Client: What is the target, and where does the binder sit?

Consultant: It is a DUF4806 domain-containing protein from Macrosiphini aphids, possibly just one domain of it. The site spans two helical stretches and nearby loops, mixing polar, basic and hydrophobic side chains. Every structure and binding verdict here comes from computation, not experiment.

Client: Here is the target: MMLDKIFNQLNNQTNSNGDSHSLNHYDIPHITNANDLNEWEDTIKDSSYLSKIAQQLSLMGGHSISETVRKLMQRLFSDTFLVDYSFIGFKGKKTFSNLRSCDLIKLAVRKVPLFQNASDNEIEKPLKSFMAQASARLKFKTKVIPSTNSENTDSEKDL

And the starting 74-residue minibinder: SRKERQEARFKELKAEAKELIAAGDKAGGKIVALAFGLLMQDVFNNMEGDDYLDLDEEDAEFVVDFYKKYYENQ

This is the structural model for those sequences.
């Protein structure tokens, strides 16, 4: 991802001037399947490592809690992975709320100074919404309307 | 704003979809499903800041289920 390269450059410049107490850049995967998740979850079981990753991710902070959560979720997870999850795990979906990745998202948001006092509910609302929309994003995000003649014209009038 | 336009359009399409479901109108349902697709494409390709429609879980499920039933499964 383009953001990963920019993020790496910023962290490298910071570290060249001093040791920011192990806030060096860490490789953060993009999770697309269950095996990726299991390896990542094992990696971030360590609370010290989790905190360091959260600090790194917090640099992606947006103008709001909602924007920050969306950026973090997009950085960490593909939509093809997310369609199998919901926050609580309803209807045969796997549970996101019990993952260390969920703790990571919340900690990263709270490490953005503007959002240090964000409540669980303020973070969980956009997180639930982002996961709930994964199937819709896969279905609609880049899809061009199939008809090139009649329906494209009708669709613009409907908008 | 973009968000306000998208919210107004979503409300219109959701109301029309509910009427078409009640009437069993599959041809009308397909047309509304395509309109939902265009709206959601506009939303997801223009997600900057907070100036876009952000669906709650219920509405997101409604759109996907309606599109599957009236467009993909026809």
């Amino acid at each position: 991802m383009m953001l990963d390269k920019i993020f790496n450059q910023l962290n490298n410049q910071t570290n060249s001037n001093g040791d920011s107490h192990s806030l060096n850049h860490y490789d953060i995967p993009h999770i697309t399947n269950a095996n990726d998740l299991n390896e990542w979850e094992d990696t971030i079981k360590d609370s010290s490592y989790l905190s360091k990753i959260a600090q790194q991710l917090s640099l992606m902070g947006g103008h709001s809690i909602s924007e920050t959560v969306r950026k973090l979720m997009q950085r960490l997870f593909s939509d093809t992975f997310l369609v199998d999850y919901s926050f609580i795990g309803f209807k045969g979906k796997k549970t996101f709320s019990n993952l260390r990745s969920c703790d990571l998202i919340k900690l990263a948001v709270r490490k953005v100074p503007l959002f240090q006092n964000a409540s669980d509910n303020e973070i969980e609302k956009p997180l639930k919404s982002f996961m709930a929309q994964a199937s819709a994003r896969l279905k609609f995000k880049t899809k061009v309307i199939p008809s090139t003649n009649s329906e494209n014209t009708d669709s613009e009038k409907d908008l | 704003s973009r968000k306000e336009r998208q919210e107004a359009r979503f409300k219109e399409l959701k109301a029309e979809a509910k009427e078409l479901i009640a009437a069993g109108d599959k041809a009308g349902g397909k047309i509304v499903a395509l309109a939902f697709g265009l709206l959601m494409q506009d939303v997801f390709n223009n997600m900057e800041g907070d100036d876009y429609l952000d669906l709650d879980e219920e509405d997101a499920e409604f759109v996907v289920d309606f599109y599957k039933k009236y467009y993909e499964n026809q």

Each variant mutates the best binder so far, the reference. Do Phe44→Leu and Leu55→Ala compromise binding?

Consultant: Yes, predicted binding suffers. In helix 2, Phe44 lies against target Gln133, Ala136, Arg137, Phe140 and Lys141, and the smaller leucine misses the first two. Loop residue 55 keeps backbone hydrogen bonding but stops packing against target Gln133. Lost packing probably matters, though either mutation could be responsible.

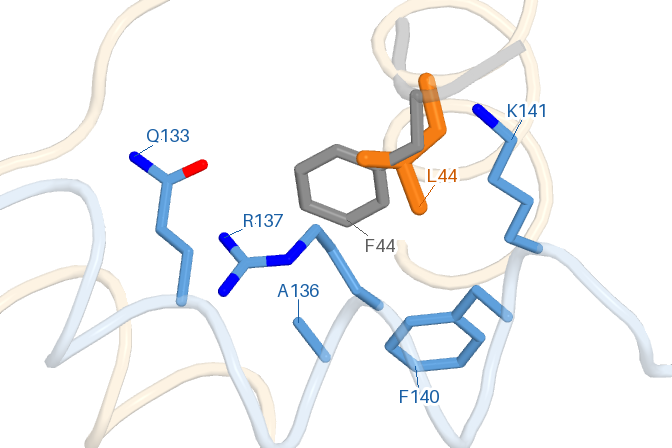
Phe44→Leu near target Gln133, Ala136, Arg137, Phe140 and Lys141, with the old side chain gray, the new one orange and target residues blue. In every panel, a dashed line is a polar contact in that particular model; the text follows the consensus of the predictions, so the two can differ.

Client: Does Gly37→Ala make it bind better?

Consultant: Yes, predicted binding goes up, making this the reference. Gly37 in helix 2 only grazes target Phe140, whereas alanine's methyl rests against the ring. Alanine also suits helices better than glycine, which may contribute.

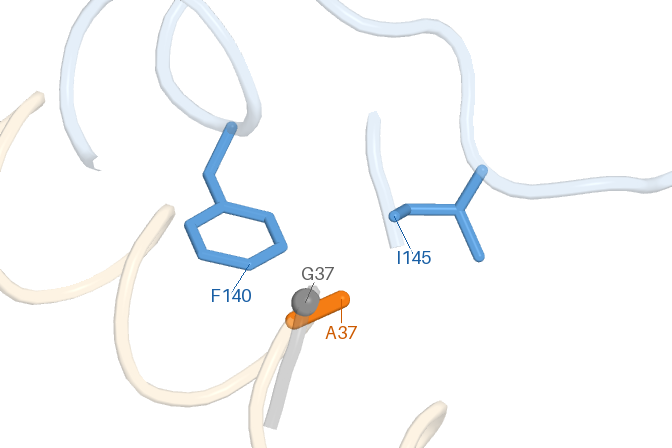
Gly37→Ala with target Phe140 and Ile145.

Client: Where does Gly49→Pro with Tyr67→Pro land relative to the reference?

Consultant: Far below it in the predictions. Loop residue 49 trades its backbone hydrogen bond to target Arg70 for contact with target Glu67. In helix 3, Tyr67 covers target Lys139, Phe140 and Lys143, while proline merely brushes Lys139. The pose shifts, and binder Asp54 loses its hydrogen bonds. Proline restricts loops and disrupts helices, so both mutations are suspects.

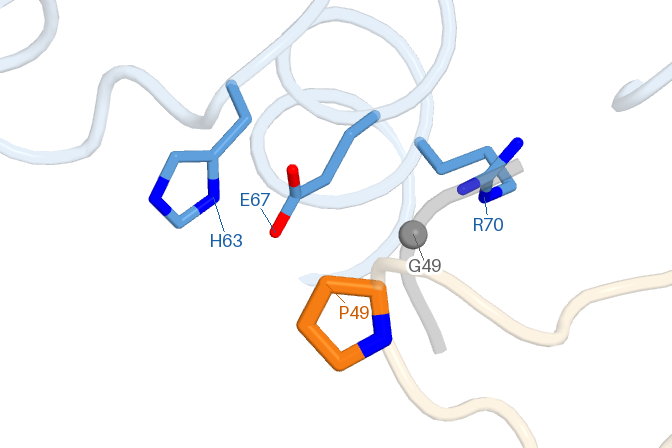
Gly49→Pro with target His63, Glu67 and Arg70.

Client: Is Leu38→Met harmful or helpful?

Consultant: Neither, the modelling suggests. Methionine reaches from helix 2 to pack against target Ile145, which leucine hardly touches in the reference. That extra hydrophobic contact seems insufficient, and Leu38 stays.

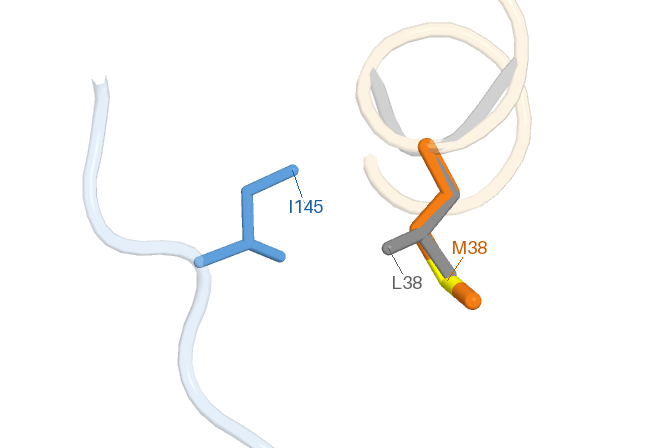
Leu38→Met beside target Ile145, with the old binder overlaid on the new pose.

Client: Tell me if Glu16→Leu with Leu55→Ile compromises binding.

Consultant: No, predicted binding is intact, and the reference stands. Position 16 in helix 1 makes no lasting contact either way. The pose shifts, and residue 55's backbone hydrogen bond moves from target Ser129 to Gln133. Isoleucine still packs against Gln133, plausibly standing in for leucine.

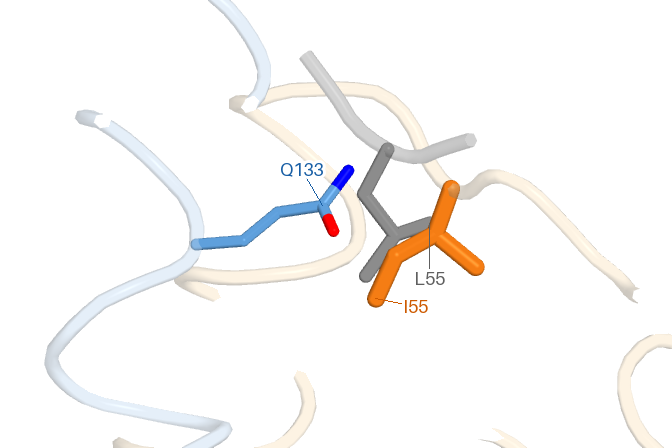
Leu55→Ile with target Gln133.

Client: Do Glu16→Lys and Leu38→Arg improve binding?

Consultant: Yes, computed binding improves, and both enter the reference. Where leucine skims target Ile145, the long, polar arginine hydrogen-bonds to the backbone of target Pro146 and packs against Ser147. Binder Gln41 also gains a hydrogen bond to target Lys141's backbone. Lys16 only brushes target Leu159, so arginine looks the likelier contributor, but neither is tested alone.

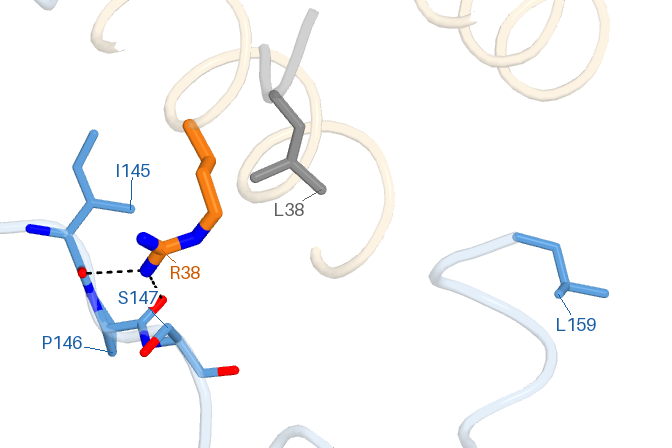
Leu38→Arg with target Ile145, Pro146, Ser147 and Leu159.

Client: Where does Ala17→Gly with Lys68→Glu land?

Consultant: On par, as modelled, so neither is kept. Position 17 in helix 1 has no steady contact before or after. In helix 3, Glu68 retains lysine's packing against target Lys139 and adds a salt bridge. The charges are complementary, yet the pair brings no net gain.

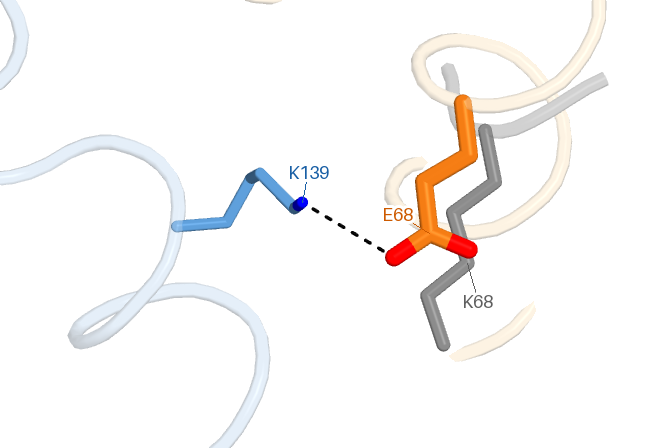
Lys68→Glu with target Lys139.

Client: Are Ile31→Val and Ala37→Ile harmful or helpful?

Consultant: Neither, by prediction, so the reference holds. Residue 31 in helix 2 only grazes the target's tail either way. The bulkier Ile37 adds target Lys143 to alanine's contacts with Phe140 and Ile145, but binder Gln41 loses its hydrogen bond and its packing against Ile145. Gains and losses may cancel.

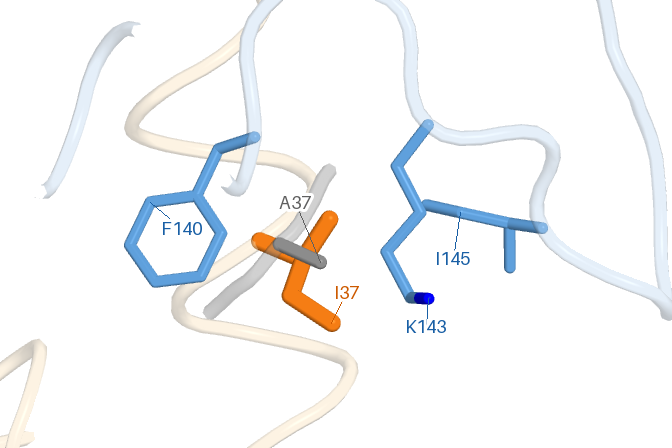
Ala37→Ile with target Phe140, Lys143 and Ile145.

Client: Does Asp54→Glu compromise binding?

Consultant: No, expected binding is about the same, and the mutation is left out. In the loop, Asp54 hydrogen-bonds to target Ser129 and Gln133, while the longer glutamate simply leans on Ser129. A new salt bridge from binder Glu72 to target Lys143 may compensate.

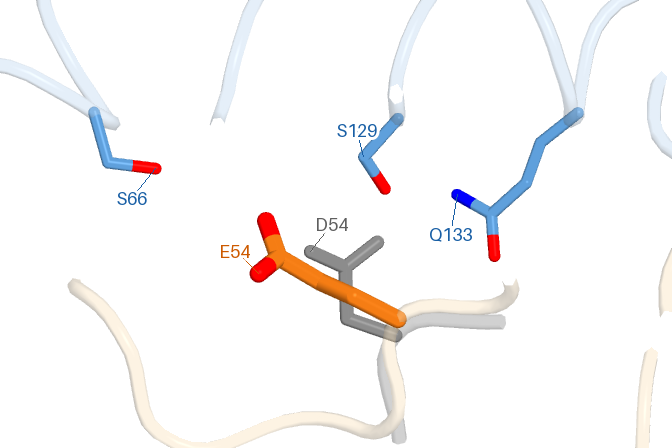
Asp54→Glu with target Ser66, Ser129 and Gln133.

Client: Do Leu13→Phe and Ala27→Leu give better binding?

Consultant: No, the variant is predicted to bind worse. Position 13 in helix 1 loses a faint touch on target Leu159, and position 27 in helix 2 has no steady contact either way, which explains little. Perhaps the larger side chains disturb the binder's fold, since its Ala37 loses target Ile145 and its Met47 stops packing against target Arg70.

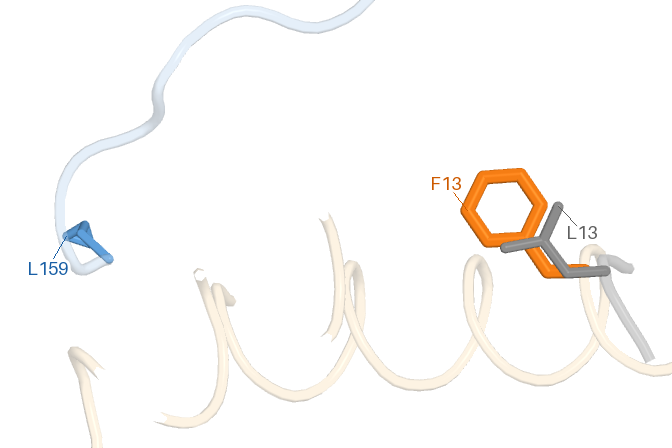
Leu13→Phe with target Leu159.

Client: Where does Lys68→Glu land by itself?

Consultant: Below the reference, computationally. The salt bridge to target Lys139 forms again, while binder Met47 shifts its packing from target Arg70 to Phe130 and Arg137. The contacts don't clearly explain the drop, but in neither variant does this bridge bring a predicted gain.

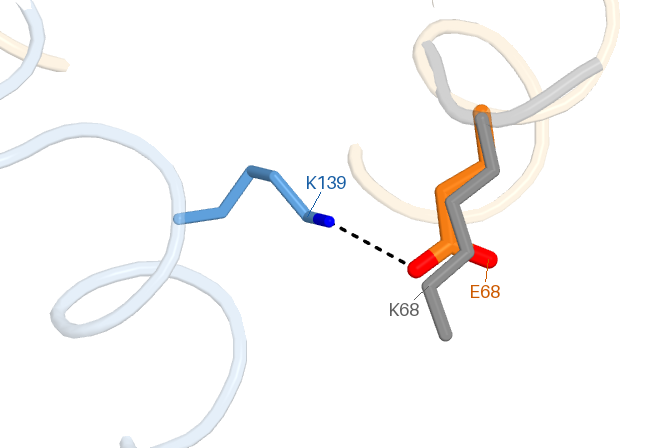
Lys68→Glu with target Lys139.

Client: Is Glu57→Val harmful or helpful?

Consultant: Apparently neither in the predictions, so Glu57 remains. This helix 3 position keeps touching target Ala132 and exchanges target Phe90 for Lys128, suggesting its charge is dispensable.

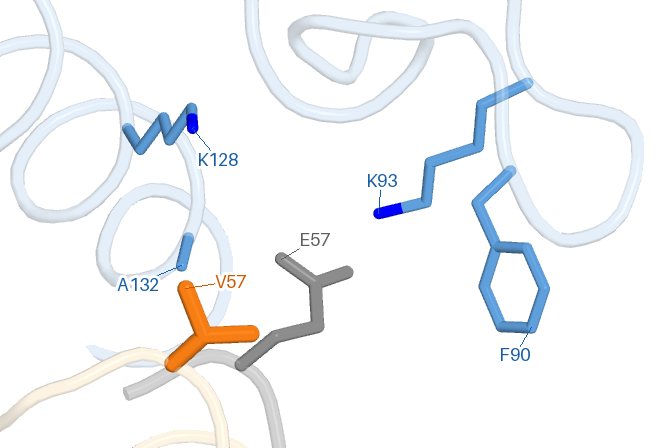
Glu57→Val with target Phe90, Lys93, Lys128 and Ala132.

Client: Tell me if Asp54→Thr with Tyr67→Met compromises binding.

Consultant: Yes, predicted binding falls sharply. Thr54 loses the hydrogen bonds to target Ser129 and Gln133. Met67 keeps target Phe140 but gives up Lys139 and Lys143, and binder Met40 and Val63 also lose Phe140. Glutamate drops the same hydrogen bonds without penalty, so losing the broad aromatic ring may matter more, though threonine also removes a charge.

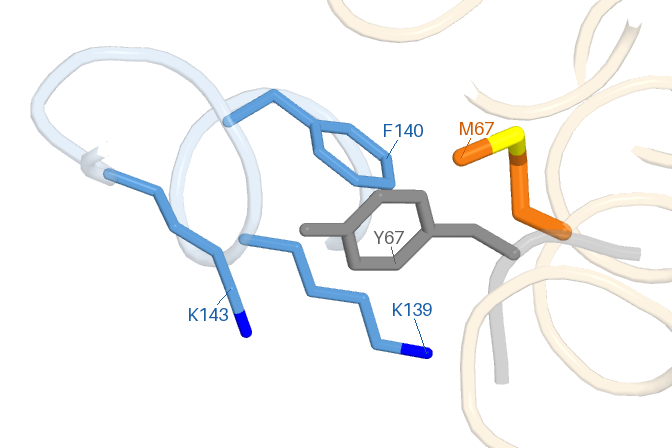
Tyr67→Met with target Lys139, Phe140 and Lys143.

Client: Do Arg9→Tyr and Asp50→Tyr make it bind better?

Consultant: No, modelled binding is much worse. Position 9 in helix 1 loses only a glancing contact with target Leu159. In the loop, Asp50 hydrogen-bonds to target Ser64 and Ser66, whereas tyrosine packs against target His63 instead. A compact carboxylate probably suits those hydroxyls better, though the two mutations aren't separated.

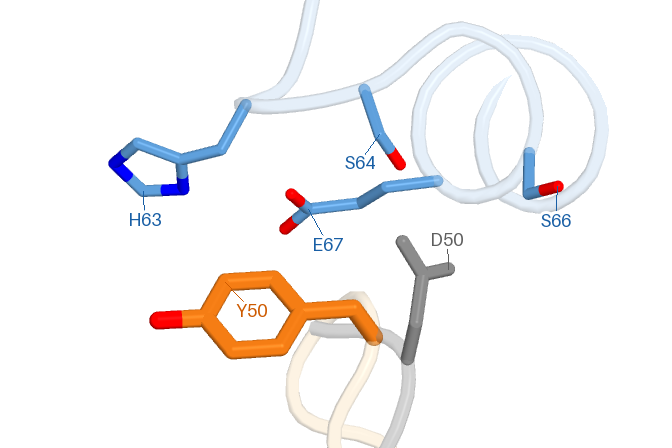
Asp50→Tyr with target His63, Ser64, Ser66 and Glu67.

Client: Where does Met47→Pro with Asp54→Glu land?

Consultant: Above the reference in predicted binding, so both are carried forward. Pro47 gives up methionine's packing against target Arg70 but keeps the backbone hydrogen bond. Glu54 trades aspartate's hydrogen bonds for one to target Ser66, forms a salt bridge with Arg70, and packs against Pro126 and Ser129. Since glutamate alone is neutral, proline may shape the loop or clear room for that bridge.

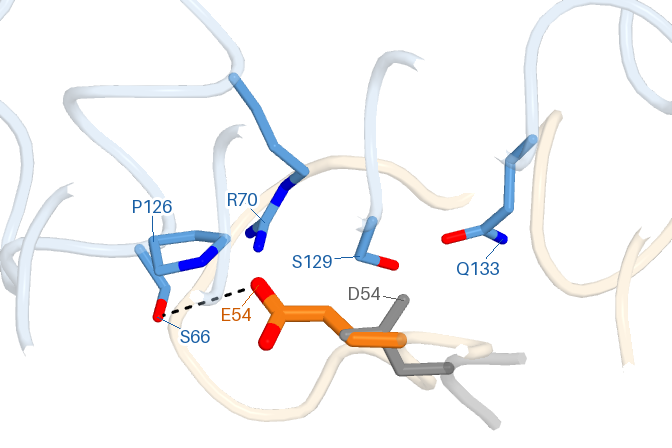
Asp54→Glu with target Ser66, Arg70, Pro126, Ser129 and Gln133.

Client: Are Tyr52→Ala and Leu53→Ser harmful or helpful?

Consultant: Very harmful, according to the predictions. Ala52 still touches target Arg70, and Ser53 gains a backbone hydrogen bond to target Gln133, which leucine scarcely reaches. However, binder Gly49 loses its backbone hydrogen bonds to target Glu67 and Arg70, and binder Gln41 loses its bond to target Lys141. The two large side chains may brace the loop.

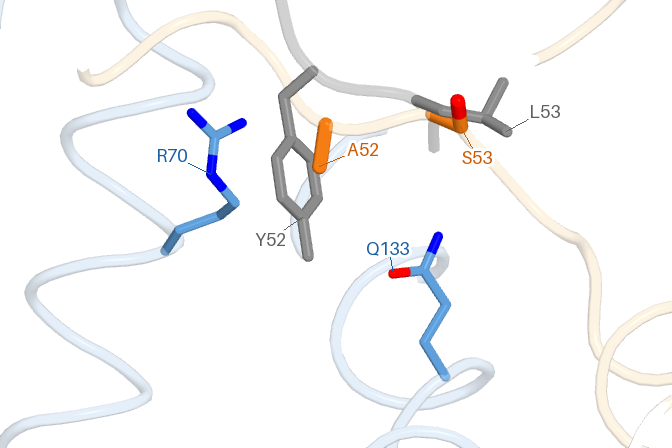
Tyr52→Ala and Leu53→Ser with target Arg70 and Gln133.

Client: Which design is best overall?

Consultant: The one carrying Glu16→Lys, Gly37→Ala, Leu38→Arg, Met47→Pro and Asp54→Glu. Its predicted binding is far better than the start's, with a confidently modelled interface.

Its sequence is: SRKERQEARFKELKAKAKELIAAGDKAGGKIVALAFARLMQDVFNNPEGDDYLELDEEDAEFVVDFYKKYYENQ

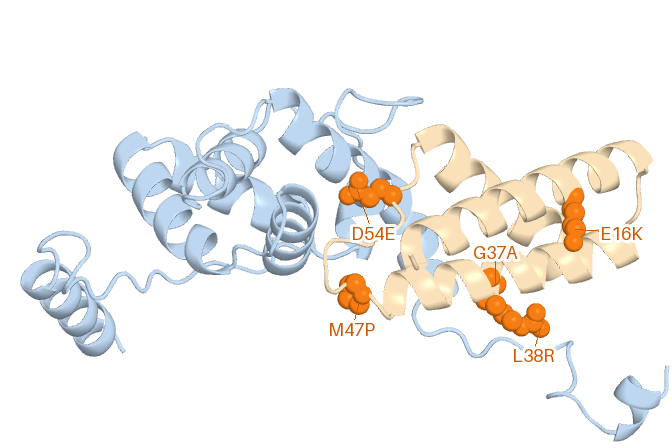
The final complex, with the target pale blue, the binder pale orange and side chains that differ from the start as orange spheres.

Client: So what does this target want from a binder?

Consultant: The predictions favor hydrophobic cover around target Phe140, with alanine rather than glycine at binder position 37, and aromatic rings at 44 and 67 spanning the neighboring residues. Along the target's following loop, they favor polar side chains that reach its backbone, such as the binder's Arg38 and Gln41.

In the binder's own loop, they favor Gly49 and Pro47 hydrogen-bonding through their backbones to target Arg70, Asp50 facing target Ser64, and Glu54, in combination with Pro47, bridging to Arg70. Large side chains at 52 and 53, and leucine or isoleucine at 55, appear worth keeping.

They disfavor proline in helix 3, trimming the aromatics, bulk at 50 or at 13 and 27, and glutamate at 68 despite its salt bridge. Most of these lessons come from paired mutations, so individual roles remain inferences.